Designing a minibinder for a benzoate catabolism regulator

The binder covers a largely helical surface of the anaerobic benzoate catabolism transcriptional regulator from Rhodobacterales, where a patch of hydrophobic side chains is bordered by charged and polar ones. All structures and binding effects described here are computed predictions rather than measurements.

Target sequence: MDDPAASLVTAFARVLRRHRTARGMAQEELAHSAGLSPRYVSLLEAGKHRPSLLTMARLATRLETPLSELIREAEAERDGPAA

Starting binder, 94 residues: MSKKEKKRLKEAAEDLEWLEDDVEYLKEEVEKAEKKGSSESTDELIELAAGWIEIQLRSIAREFPDLAAEANKLLRELRRIRRRWRRYMRRRRR

The binder's first helix presents D15, W18 and D22 to the target's R50, S52 and L53. Its second helix runs from the target's S68 and R72 to D3, with binder W52 in the middle, against target L8, F12, P51 and M56. Replacements always refer to the binder, and each design is made from the template, the best design so far.

The first design, D15->S + Q56->E + S59->T, ranks far worse. In the template, D15 forms a salt bridge with target R50, Q56 hydrogen-bonds to that arginine, and S59 hydrogen-bonds to target D3. Disturbing these polar contacts together may be too much, but the variant has no reliable pose to inspect.

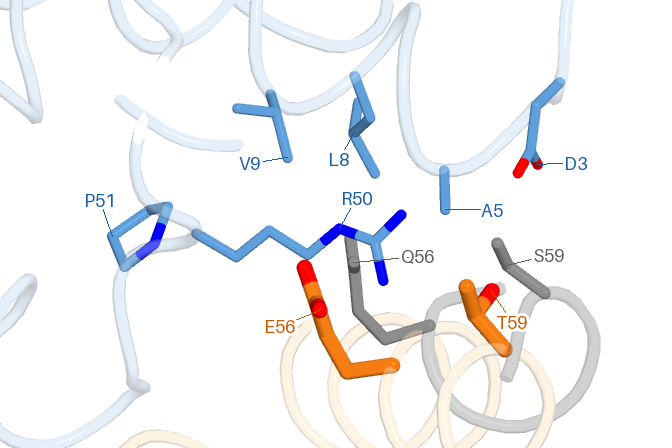
Q56->E and S59->T near target D3, A5 and R50, with old side chains gray, new ones orange and target residues blue. Only one of the repeated predictions is pictured each time, with dashes for its possible hydrogen bonds; the text follows the consensus of the predictions, so the two can differ.

D15->N + E44->Q + L45->K + I55->T is predicted to bind much worse, and its placement is uncertain. The amides cannot keep the salt bridges to target R50 and R72. Lysine and threonine also bring polarity where L45 touches target L67 and I55 touches target P4, A5 and L8.

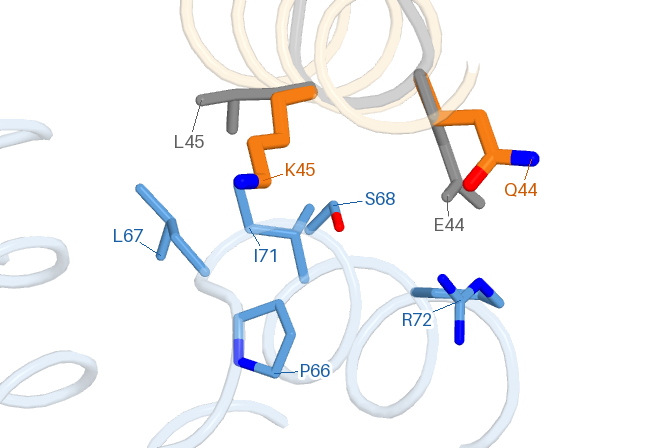
L45->K and E44->Q laid onto the template's pose, near target L67, S68 and R72.

With D15->P + D22->S + L48->F + I53->V, the design is a far poorer predicted binder. No dependable complex emerges. Proline may distort the first helix, while phenylalanine may crowd the site that L48 fills against target S68, I71 and R72.

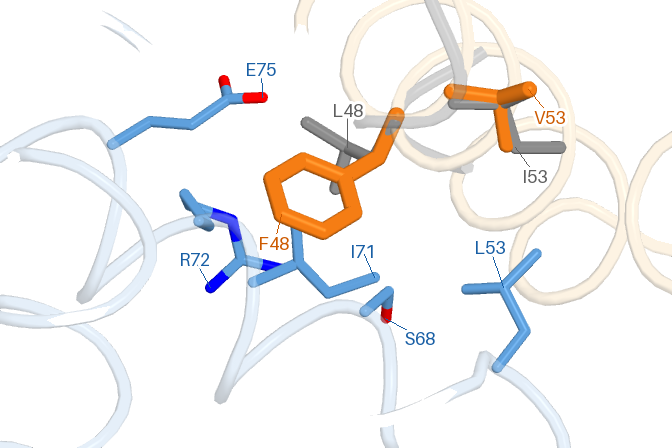
L48->F and I53->V laid onto the template's pose, near target L53, I71 and R72.

D15->Y + W52->Y + I53->V + R62->V ranks about the same, so the template stays. Y15 trades the salt bridge for packing along target R50, P51 and S52. Y52 loses the contacts with target L8 and F12, but both tyrosines hydrogen-bond to the backbone of target P51. V53 still touches target L53, V62 has no steady partner, and binder E63 now pairs with target R50. Gains plausibly offset losses.

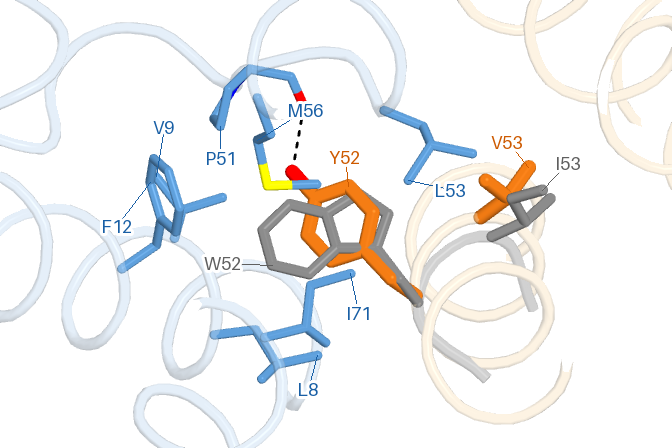
W52->Y and I53->V beside target L8, F12, P51, L53 and M56.

Next, D15->E + E44->M + A49->V + I53->N ranks far worse, without a trustworthy pose. Methionine cannot form a salt bridge with target R72. Binder A49 and I53 both rest on target L53, so enlarging one and making the other polar may spoil that fit.

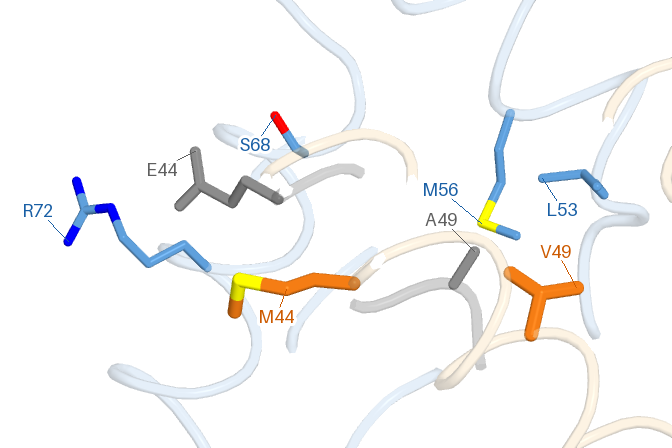
A49->V and E44->M near target L53, S68 and R72.

L48->Q + I60->Q + R62->H gives a much poorer predicted binder that cannot be placed with confidence. I60 and R62 only graze the target in the template. Suspicion therefore falls on the polar amide replacing L48 beside target I71, although that change is not tested alone.

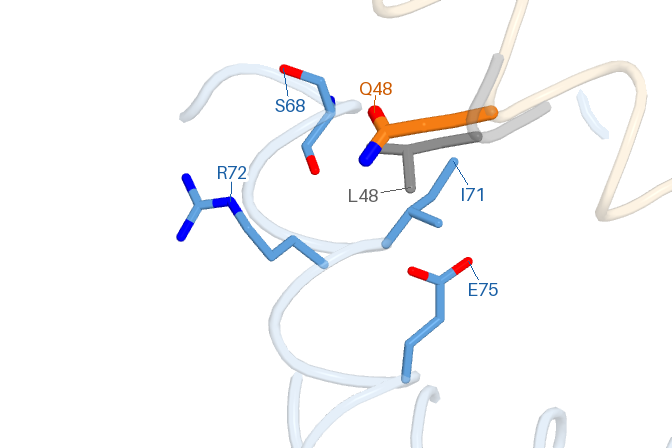
L48->Q with target S68, I71 and R72.

The design D15->E + L48->Y + A49->M + I55->Y is predicted to bind far worse. Larger side chains replace those fitted against target I71, L53 and L8. Crowding is a reasonable guess, though the pose is too uncertain to confirm it.

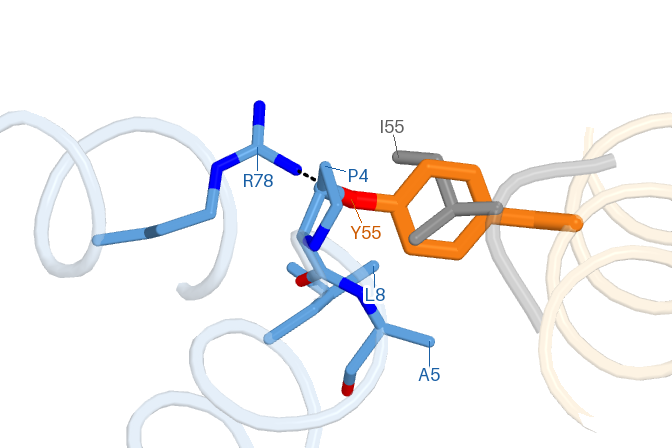
I55->Y near target P4, A5 and L8.

D22->S + E44->D + Q56->L + S59->K ranks much worse. S22 keeps the hydrogen bond to the backbone of target L53, and D44 keeps the bridge to target R72. However, L56 loses target R50, and K59 touches target D3 without the old hydrogen bond. The binder shifts, taking its L45 and L48 off target S68. Keeping individual polar contacts is apparently not enough.

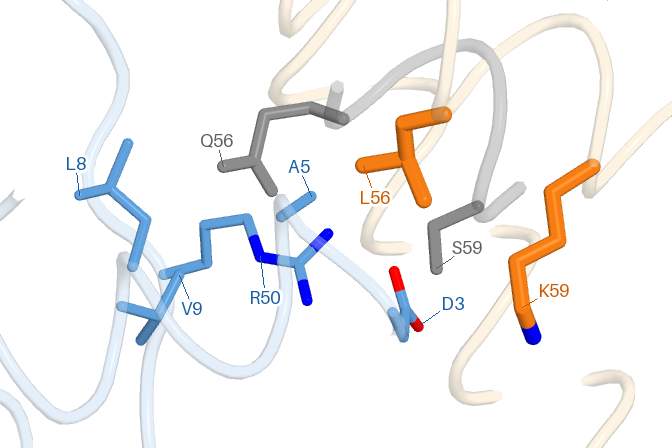
Q56->L and S59->K near target D3, A5 and R50.

S41->E + L48->V + G51->N + Q56->M is predicted to bind better and becomes the template. M56 gives up glutamine's hydrogen bond, but adds target L8 and V9 to its packing on A5 and R50. Methionine's long, flexible, nonpolar chain seems suited to this patch. N51 hydrogen-bonds to target E75, where glycine made no steady contact. V48 keeps leucine's partners, and E41 only brushes target P66. No replacement can take sole credit.

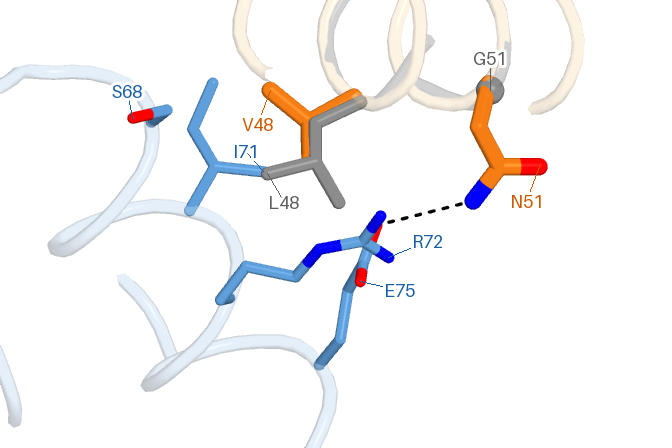
L48->V and G51->N beside target S68, I71, R72 and E75.

D15->F + D22->N + E47->P ranks worse. The binder adopts a different pose, with F15 on target L8 and its bridge to target R50 gone. N22 still hydrogen-bonds to the backbone of target L53. P47 has no steady contact, but a proline inside the second helix could disturb its shape.

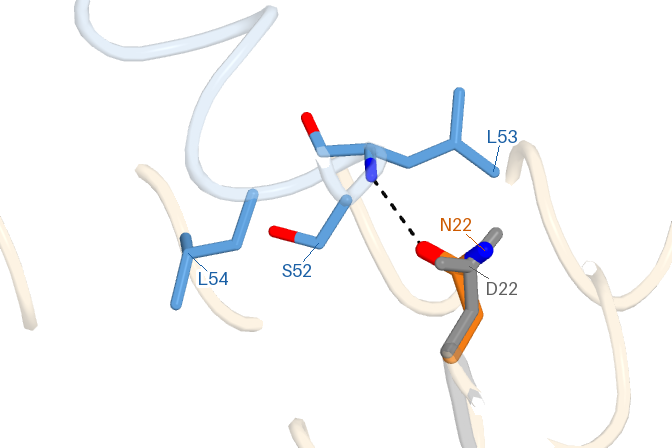
D22->N near target S52, L53 and L54, with the old binder laid onto the new pose.

E11->K + Y25->W + E28->R yields a better predicted binder, which is carried forward as the template. K11 lies against target H49 and W25 against target L53, turning glancing contacts into steady ones. The larger indole ring may cover the leucine more fully. Binder I60 also settles onto target R50. R28 has no steady partner, so the contacts do not explain any part it plays.

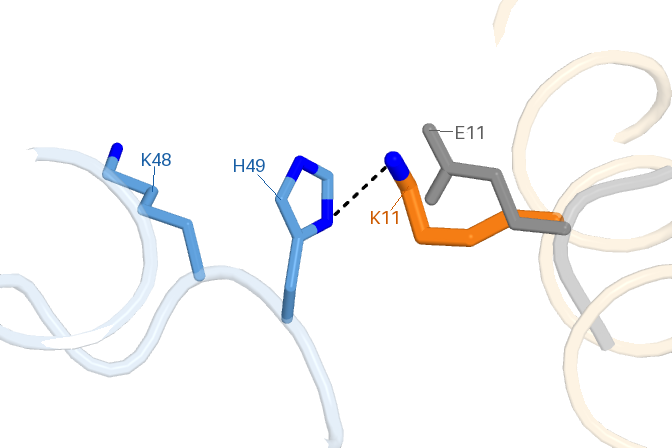
E11->K beside target K48 and H49.

K11->E + E44->R + W52->L + M56->R ranks far worse and has no credible pose. Besides undoing the lysine, it shrinks the central tryptophan and puts positive charges where the binder meets target R72 and R50. Repulsion and lost hydrophobic packing could both contribute.

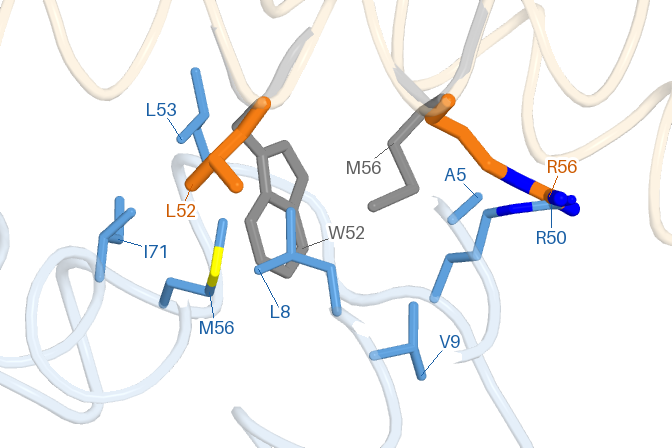
W52->L and M56->R laid onto the template's pose, near target L8, V9, R50 and M56.

For K11->A + N51->D + S59->A, predicted binding is much worse. A11 no longer holds target H49. D51 places a negative charge beside target E75, where asparagine made a hydrogen bond. A59 lacks the hydroxyl that in this template bonds to target D3 and R50. These losses suggest that the polar rim matters even when the hydrophobic residues are unchanged.

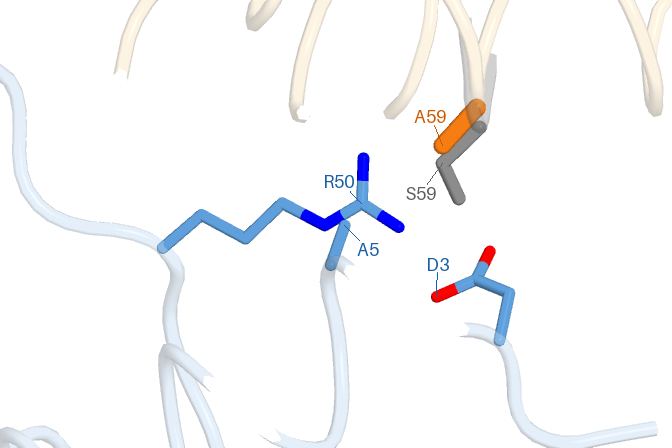
S59->A near target D3, A5 and R50.

D22->S + W25->E + E41->V + E44->K is a far poorer predicted binder, with no reliable placement. Glutamate replaces the ring covering target L53, and lysine reverses the charge facing target R72. Either could be costly.

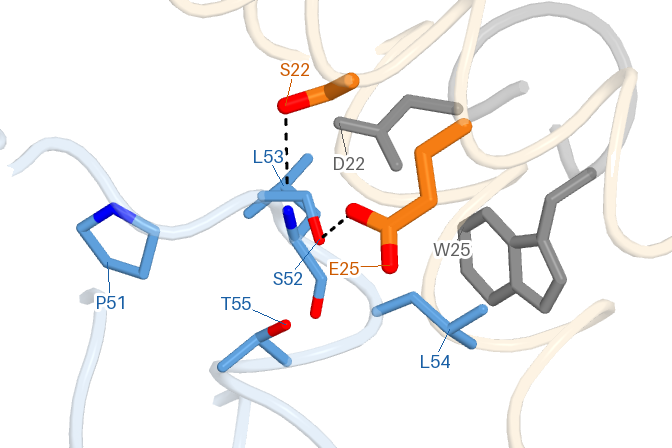
D22->S and W25->E near target S52, L53 and L54.

The combination D22->R + E44->R + L45->A + A49->I ranks far worse, and its pose is unresolved. A positive residue again replaces the partner of target R72. Alanine offers target L67 less surface, while arginine and isoleucine add bulk around target L53.

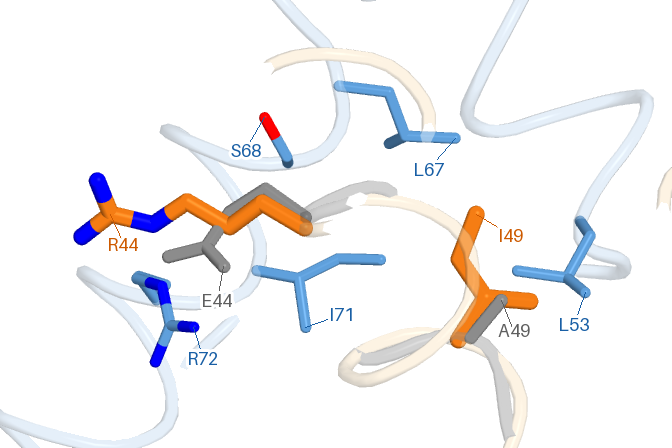
E44->R and A49->I laid onto the template's pose, near target L53, S68 and R72.

D15->E + D22->E + L45->Y is predicted to bind much worse. The glutamates preserve the bridge to target R50 and the backbone bond to target L53, while Y45 keeps target L67 but loses S68. Elsewhere, binder W25, M56 and I60 lose target L53, L8 and R50, respectively. The larger side chains may nudge the helices out of their close fit.

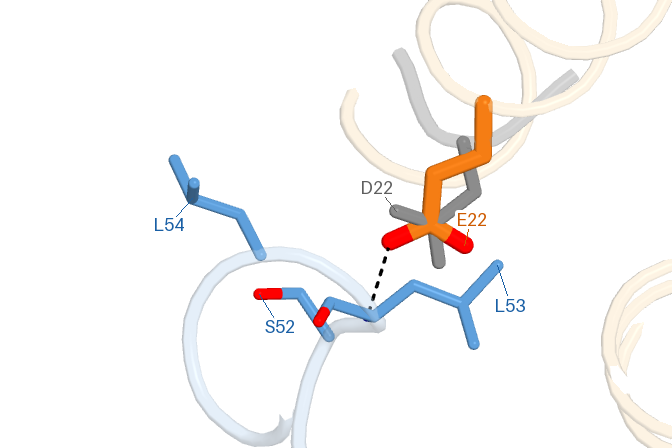
D22->E beside target S52, L53 and L54.

E44->G + L45->Y + I55->Y + M56->S ranks far worse, with no convincing complex. Glycine removes the bridge to target R72, serine is probably too short to cover target L8 and V9, and the tyrosines may crowd sites that held aliphatic side chains.

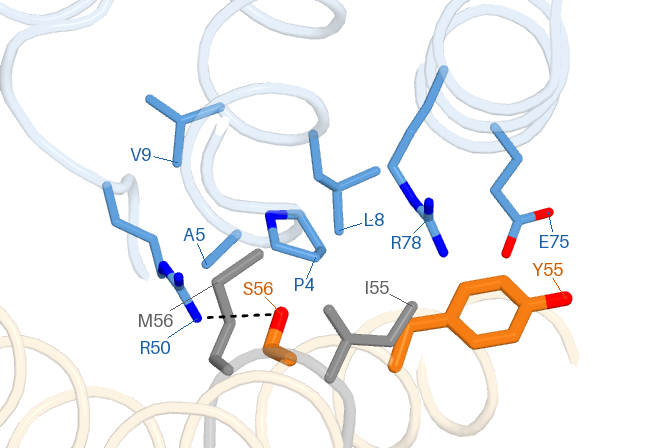
I55->Y and M56->S near target P4, A5, L8, V9 and R50.

The best design overall is a better predicted binder than the start and has a confidently modelled interface. It carries E11->K + Y25->W + E28->R + S41->E + L48->V + G51->N + Q56->M.

Final sequence: MSKKEKKRLKKAAEDLEWLEDDVEWLKREVEKAEKKGSSEETDELIEVAANWIEIMLRSIAREFPDLAAEANKLLRELRRIRRRWRRYMRRRRR

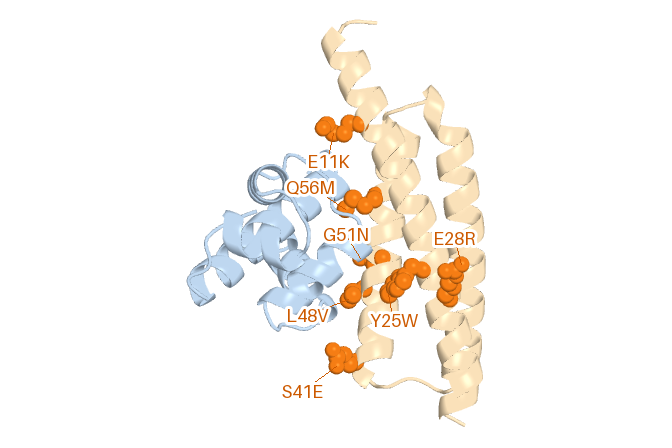
The whole final complex, with the target pale blue, the binder pale orange and side chains that differ from the start as orange spheres.

The predictions favor a closely fitted hydrophobic center, though every design changes several positions and so single preferences remain inferences. On the binder, that means an aromatic ring at 52, methionine at 56 for target L8 and V9, and aliphatic residues at 45, 48 and 55. Target L53 is well covered by binder W25, A49 and I53, with D22 bonding to its backbone.

Around the rim, the predictions favor an acid at binder position 44 for target R72, asparagine at 51 for target E75, serine at 59 for target D3 and R50, and lysine at 11 against target H49. Aspartate at 15 suits target R50, although tyrosine is tolerated in one combination. They disfavor like charges facing target R50, R72 or E75, prolines within the helices, polar replacements in the hydrophobic center, and extra bulk at binder positions 45, 48, 49 and 55.